Side-chain swaps in a minibinder against a Planctomycetia amidohydrolase

A tryptophan sits on a helix near the start of Amidohydrolase 2 from Planctomycetia, beside a β-strand rich in hydrophobic residues. This is the site addressed by an 82-residue minibinder. Nothing here was measured in a lab: every structure and every outcome is a computer prediction.

Target sequence, possibly one domain of the protein: MDDPGMPKLWQTAADEGLAVCPLINPGDIQYVDALCKKHPDTTVVVDHFARIGVSGKIERDSLKQLCRLARFPNTHVKTSAFYALGKKQPPYDDLIPMIKQVTEHFGPERLMWASDCPYQVDEGHSYEASIALIRDRIDFLSASDKQWLLKGTAENVFFA

Starting binder: QNLILNLRMEITDKKKGKVLYDFEIKVQRQAGKIEDGESDRKAADKFMRAFLEFFEDLKEKHPDATAEAIIEIEVEEEDRDQ

Co-folded model of the target and the binder:
Amino acid sequence: MDDPGMPKLWQTAADEGLAVCPLINPGDIQYVDALCKKHPDTTVVVDHFARIGVSGKIERDSLKQLCRLARFPNTHVKTSAFYALGKKQPPYDDLIPMIKQVTEHFGPERLMWASDCPYQVDEGHSYEASIALIRDRIDFLSASDKQWLLKGTAENVFFA
Amino acid sequence: QNLILNLRMEITDKKKGKVLYDFEIKVQRQAGKIEDGESDRKAADKFMRAFLEFFEDLKEKHPDATAEAIIEIEVEEEDRDQ
Repeated sequence: MDDPGMPKLWQTAADEGLAVCPLINPGDIQYVDALCKKHPDTTVVVDHFARIGVSGKIERDSLKQLCRLARFPNTHVKTSAFYALGKKQPPYDDLIPMIKQVTEHFGPERLMWASDCPYQVDEGHSYEASIALIRDRIDFLSASDKQWLLKGTAENVFFA
Repeated sequence: QNLILNLRMEITDKKKGKVLYDFEIKVQRQAGKIEDGESDRKAADKFMRAFLEFFEDLKEKHPDATAEAIIEIEVEEEDRDQ
């Protein structure tokens, strides 16, 4: 992803009023970082924590790399796909430390929960278990924080 | 009402069996930037053309590679989170 054509795509998205939503793995976070540095006006929404936790483990170095993206003002993270990350089991409590760290770095106004259906509702996973993590089970999120994660951020970025 | 482009590219060196490029990206209208469906379609077209230009440039740089590009266009109602 270090080819000079990638910066051109990043800039074209910004020029045309399009948000870029990269679907990446943890090893690719460095390339997104470089593109954001070169093109600070491009709005970026990273899906599923950049798949940190897909291995079954929340790798600290990868999480640091993801959180460093918060230094750019137009970066966002989708807090989603819990069925695929970490222990991959409801109630997904093992993901709470990662959610806490991204909330601290990005702030609630740059985080958005997404259902990721239909994939979220397969094999013992449910929409309710996913939304309940954010809505009910995380005590460091204020009511205002939850409003941003569950609705406000996505509305601000995509729907205004 | 919103156009979403899902774009994927894979360039593989056939002789070495090595993947040179493999990335997937989605682009979607940003709030307040595109006012109507015609403008949304024009923005998507410009991005898709830039993507295909990049793809063709990579094919020229790697003449012994197999190259595949997939572009999917979705129309989504203005609705809540995915």

The binder's second strand pairs with the target's strand, with Glu24, Lys26 and Gln28 making backbone hydrogen bonds to the target's Leu23, Cys21 and Ala19. The loop that follows reaches the target's C-terminal residues, while the binder's helix lies against the target helix bearing Trp10. Each mutant carries one or two swaps in the binder and is compared with the working design, the best one so far.

The first mutant combines Q30F and A31G in that loop, and predicted affinity is lower. Phe30 spreads across the target's Gly17, Leu18, Ala19 and Val157 but cannot make the glutamine's hydrogen bond to Thr43. Gly31 loses the backbone bond and close packing that alanine had with the target's Val157 and its neighbours. Glycine may also loosen the loop, though either swap could be responsible.

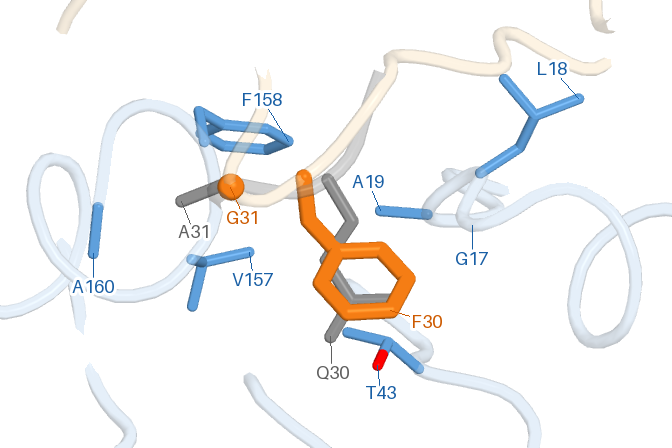
Q30F and A31G near the target's Gly17, Thr43 and Val157, with old side chains in gray, new ones in orange and target residues in blue. The close-ups each come from a single predicted structure, whose polar contacts are dashed; the text counts only contacts that most of the models share.

F51Y with D81G leaves predicted affinity about the same. On the binder's helix, tyrosine rests against the target's Leu9 just as phenylalanine does, so the added hydroxyl seems tolerated. Asp81, in the binder's tail, only grazes the target and has little to lose. The working design stays.

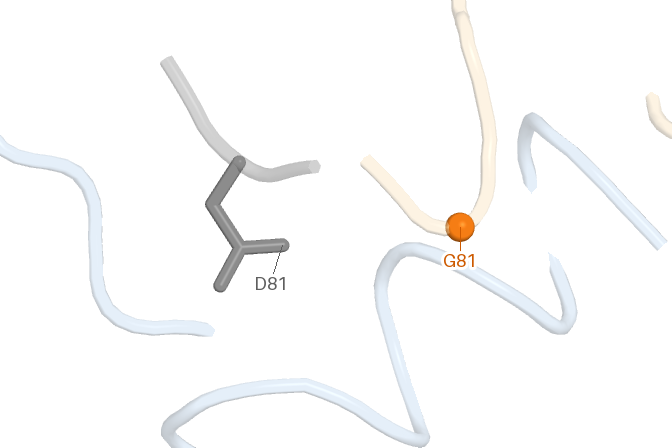
D81G, with the old binder laid onto the new pose and no target residue close enough to draw.

Pairing K26E with A43L brings a large predicted loss. Reversing the charge on the strand removes a possible repulsion from the target's Lys78, but puts Glu26 near the target's Asp47, exchanging one like-charge neighbour for another. On the binder's helix, leucine gives up alanine's packing against the target's Glu16 and Leu18, perhaps because it is too large to settle there. The two effects cannot be separated.

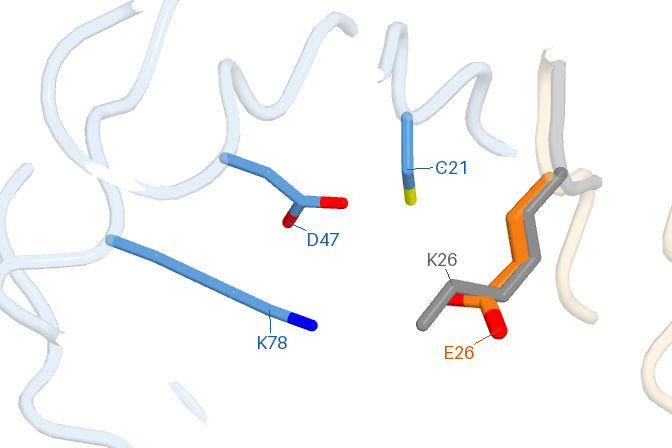
K26E beside the target's Cys21, Asp47 and Lys78.

V27A, on its own, is predicted to be neutral. The shorter strand residue still touches the target's Leu18 but no longer reaches Val20, which suggests that this contact is dispensable. With no gain, valine stays.

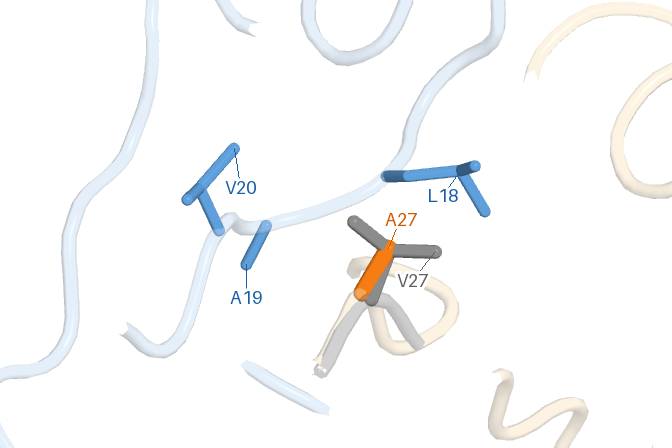
V27A next to the target's Leu18, Ala19 and Val20.

With K33H, predicted affinity is essentially unchanged. Both loop side chains lie against the target's Gly17, a contact that apparently does not require lysine's length or full positive charge.

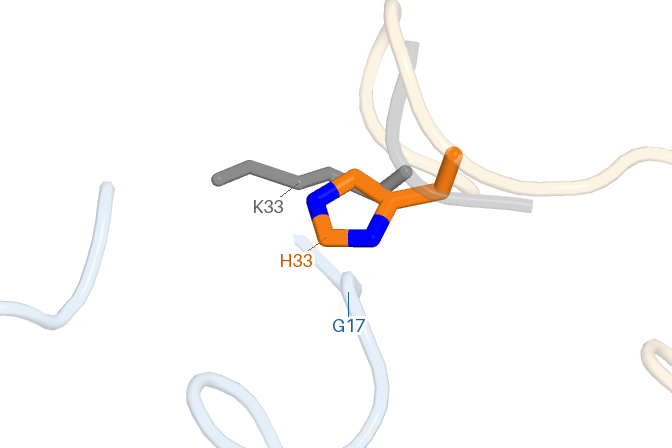
K33H beside the target's Gly17.

The next mutant, V27W with Q82W, is expected to hurt badly. Trp27 adds the target's Ala13 to valine's contacts, and Trp82, at the binder's very end, settles on the target's Lys78 and Phe159. Meanwhile the binder's Ile25 leaves the target's Val20, and its Phe51 leaves Leu9. A bulky ring at 27 may wedge the surfaces apart, although the tail swap could contribute. New contacts need not mean a better fit.

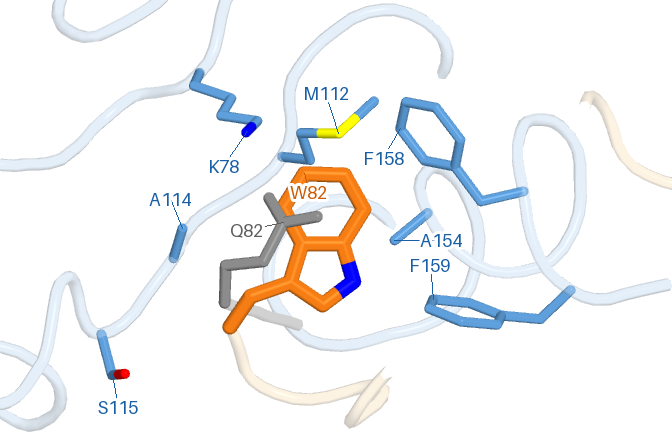
Q82W among target residues including Lys78, Phe158 and Phe159.

Q30L makes no real difference to predicted affinity. Leucine keeps the backbone bond to the target's Gly17 and lies across Leu18 and Ala19, while the hydrogen bond to Thr43 disappears. That bond thus looks replaceable, and the first mutant's loss more likely comes from Gly31 or the bulk of Phe30.

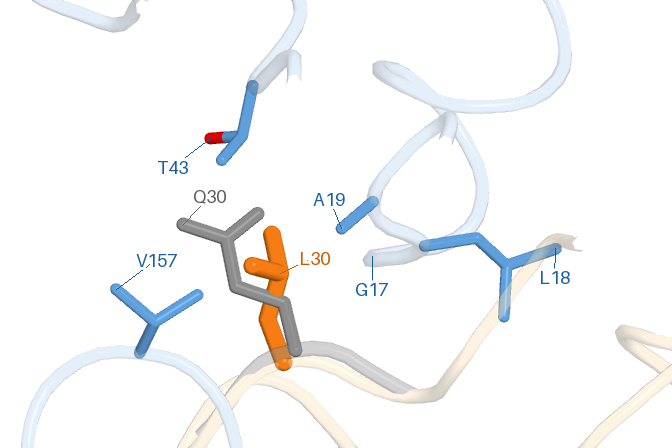
Q30L near the target's Gly17, Leu18, Ala19 and Thr43.

Y21F and I25M together give a predicted gain. Both sit on the binder's pairing strand. Tyr21 only brushes the target's Asp3, whereas Phe21 lies against Met1, Asp3 and Met6, plausibly because a ring without a hydroxyl is easier to bury. Flexible Met25 keeps the target's Val20 but lets go of Trp10. Nearby, the binder's Phe23 gains the target's Leu9 and its Val27 loses Val20. Neither swap can take sole credit, and both enter the working design.

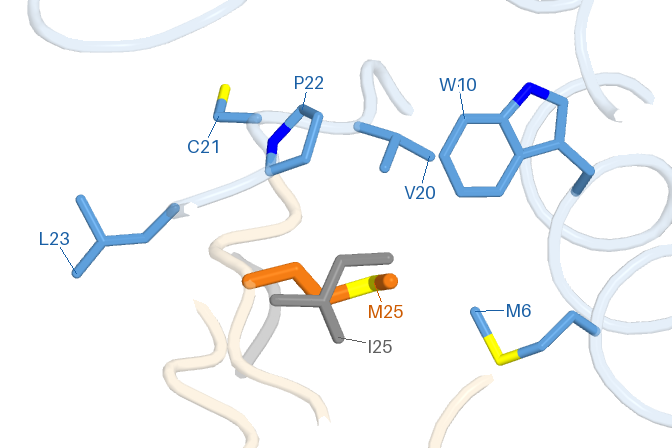
I25M among target residues including Trp10, Val20 and Cys21.

Adding D22M and R29Y lowers predicted affinity sharply. Both strand positions are at the fringe of the interface before and after, 22 near the target's Met1 and 29 near Gly17 and Leu18, so their own contacts do not explain the result. Elsewhere, the binder's Phe23 slips off the target's Leu9, and its Lys61 loses a salt bridge to the target's Asp3.

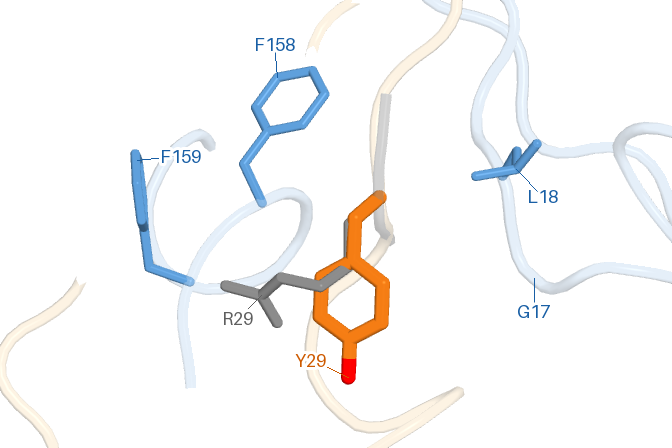
R29Y near the target's Gly17, Leu18, Phe158 and Phe159.

For K33R with Q82H, the prediction is level with the working design. Arginine stays on the target's Gly17 and adds a hydrogen bond to the backbone of Ala14, which may be worth little where water can compete for it. Neither residue at 82 holds a steady contact.

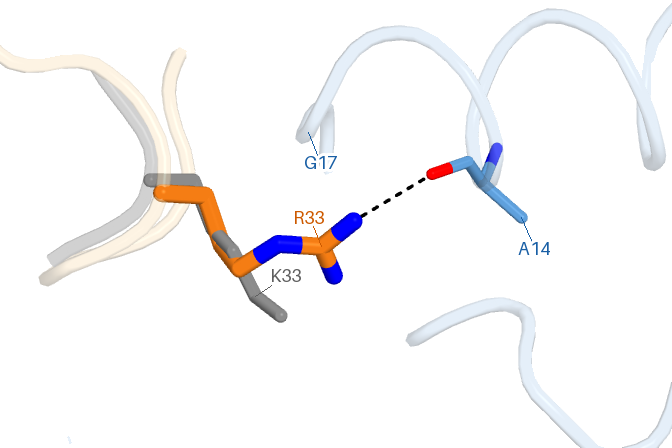
K33R with the target's Ala14 and Gly17.

G37K is expected neither to help nor to hurt. This position on the binder's helix has no lasting contact with the target as glycine or lysine, so the added charge has no evident partner.

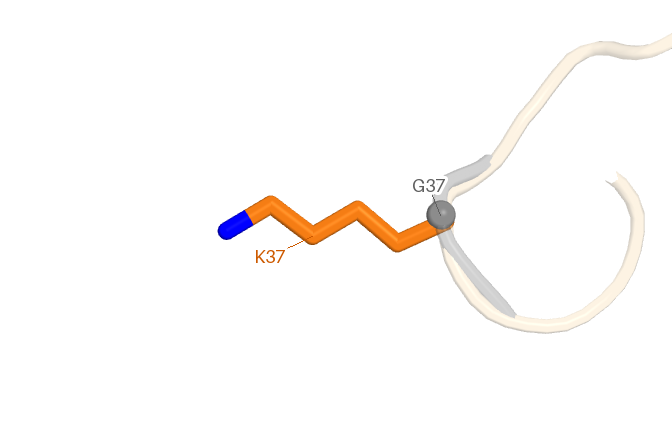
G37K, with no target residue close enough to draw.

Q28Y produces a predicted loss. Tyrosine keeps the strand's backbone bond to the target's Ala19 and the packing on Phe158, and it also reaches Cys21. Farther along, the binder's Met25 gains the target's Trp10 while its Phe23 loses Leu9. The ring may shift how the strand sits, but the contacts offer no clear cause.

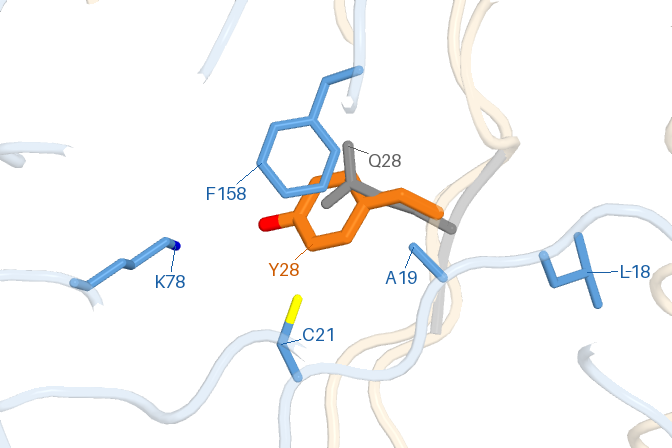
Q28Y beside the target's Ala19, Cys21 and Phe158.

With V27F and F54V, predicted affinity is far lower. Phe27 reaches the target's Ala13 and Val20 as well as Leu18, while the binder's helix loses contacts, Ala43 with the target's Leu18 and Phe47 with Thr12. Further along that helix, Val54 keeps the target's Gly5 and Leu9 but trades Asp3 and Met6 for Lys8. This echoes the Trp27 mutant and suggests crowding at 27, though β-branched valine is also a poor helix former.

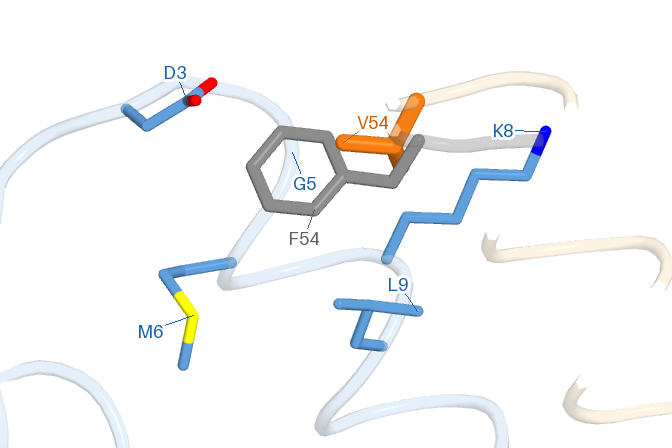
F54V facing the target's Asp3, Gly5, Met6, Lys8 and Leu9.

F54A alone is expected to help. Phenylalanine spans the target's Asp3, Gly5, Met6 and Leu9, whereas alanine touches just Gly5 and Met6. The binder's strand rings find new partners, with Phe21 on the target's Tyr31, and Phe23 moving from Leu9 to Trp10 and Ile24. Removing bulk probably lets the binder reseat against this hydrophobic patch, and alanine suits a helix well. Valine's effect at 54 remains uncertain, since it came with Phe27. Ala54 joins the working design.

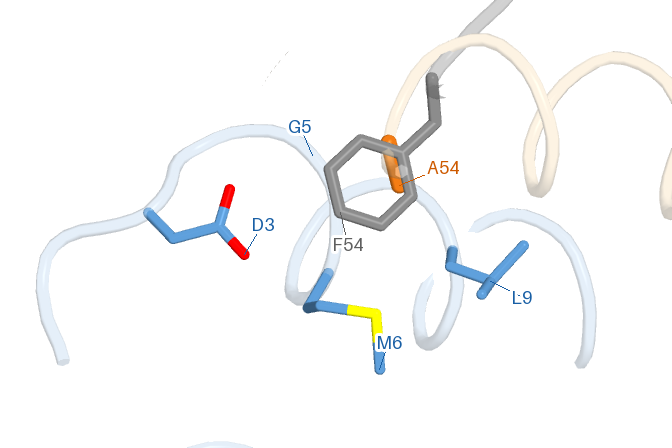
F54A facing the target's Asp3, Gly5, Met6 and Leu9.

I34L with F47M gives a steep predicted loss. Ile34, in the binder's loop, skims the target's Glu16 to Leu18, and leucine drifts away. On the helix, Met47 keeps the target's Leu9, Ala13 and Leu18 but exchanges Val20 for Thr12. The binder's Phe21 and Phe23 both lose the target's Tyr31, hinting that the rigid ring at 47 supports the wider fit.

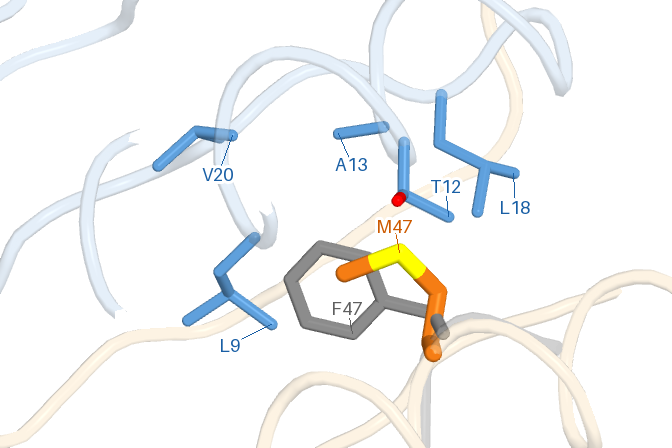
F47M among the target's Leu9, Thr12, Ala13, Leu18 and Val20.

Predicted affinity holds steady with Q28E. Glutamate has nearly the shape of glutamine and preserves both the backbone bond to the target's Ala19 and the packing on Phe158. Given the tyrosine result, size seems to matter more here than a negative charge.

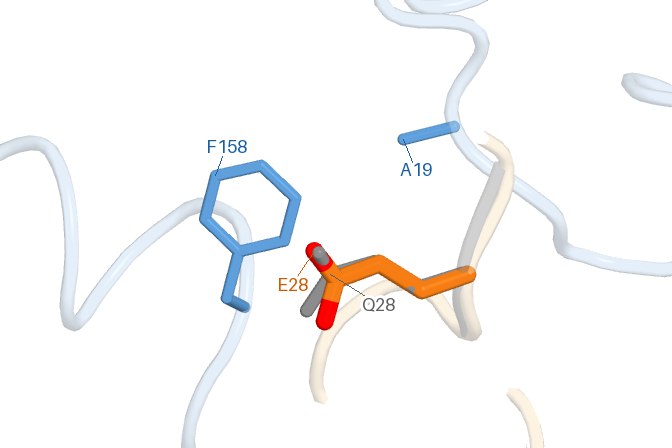
Q28E with the target's Ala19 and Phe158.

A31K together with F47M is expected to hurt considerably. Lys31 retains the loop's backbone bond to the target's Val157 and extends to Asn156 and Ala160. Met47 again misses the target's Val20, and the binder's Phe21 again leaves Tyr31. The same pattern with a different partner swap makes F47M the likelier cause, although it is never tested alone.

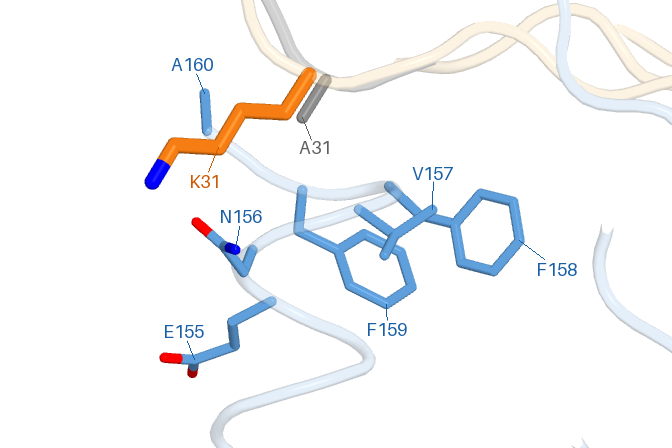
A31K beside the target's C-terminal stretch from Glu155 to Ala160.

M9F, on the binder's first strand, lowers predicted affinity. The ring presses on the target's Met6, which methionine only approaches, but the binder's Phe47 loses the target's Val20 and its Leu58 loses Asp3. Extra bulk near Met6 may undo some of the fit gained with Ala54.

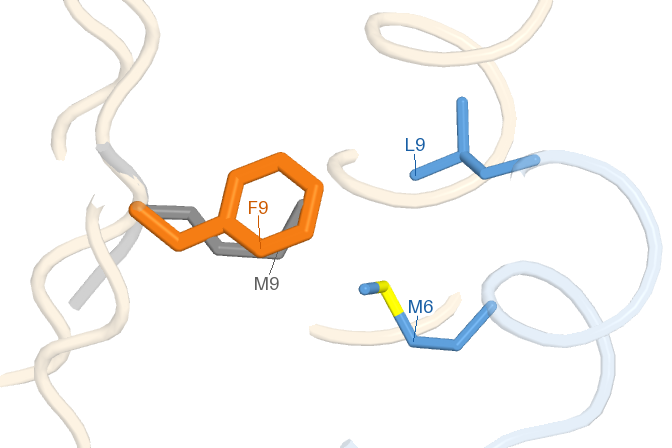
M9F near the target's Met6 and Leu9.

The best design overall carries Y21F, I25M and F54A. It shows a large predicted gain over the start, and its interface is modelled with confidence.

Final binder: QNLILNLRMEITDKKKGKVLFDFEMKVQRQAGKIEDGESDRKAADKFMRAFLEAFEDLKEKHPDATAEAIIEIEVEEEDRDQ

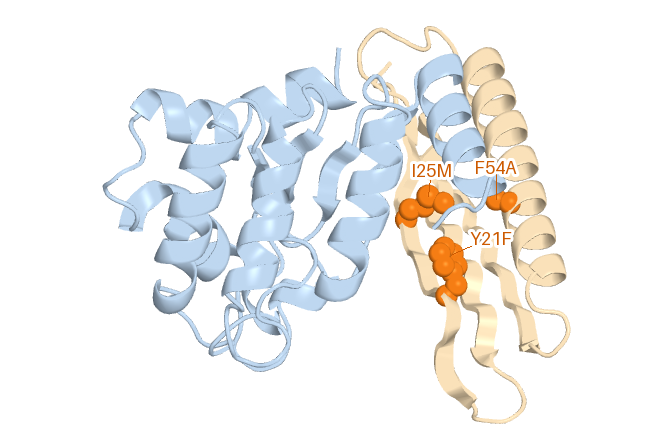
The whole final complex, with the target in pale blue, the binder in pale orange and the side chains that differ from the start as orange spheres.

For this target, the predictions favor a strand that pairs through binder positions 24, 26 and 28 with the target's Leu23, Cys21 and Ala19, followed by a loop whose backbone bonds to the target's Gly17 and Val157. Hydrophobic side chains fill in beside it. In the binder, Phe21 meets the target's Tyr31, Phe23 covers Met6, Trp10, Ile24, Tyr31 and Val32, and Met25 rests on Val20. On the binder's helix, the predictions favor phenylalanine at 47, bridging the target's Leu9, Ala13, Leu18 and Val20, and alanine at 54, facing Gly5 and Met6.

They also favor keeping binder position 27 small, 28 as glutamine or glutamate, and 31 and 43 as alanine, while 33, 37 and the tail residue 81 appear tolerant. Aromatic rings at 9 and 28 are best avoided. So, on the less direct evidence of paired swaps, are rings at 27, methionine at 47, glycine at 31, K26E with A43L, and D22M with R29Y. Throughout, the predictions favor side chains sized to let strand and helix settle together over those that simply touch more of the target.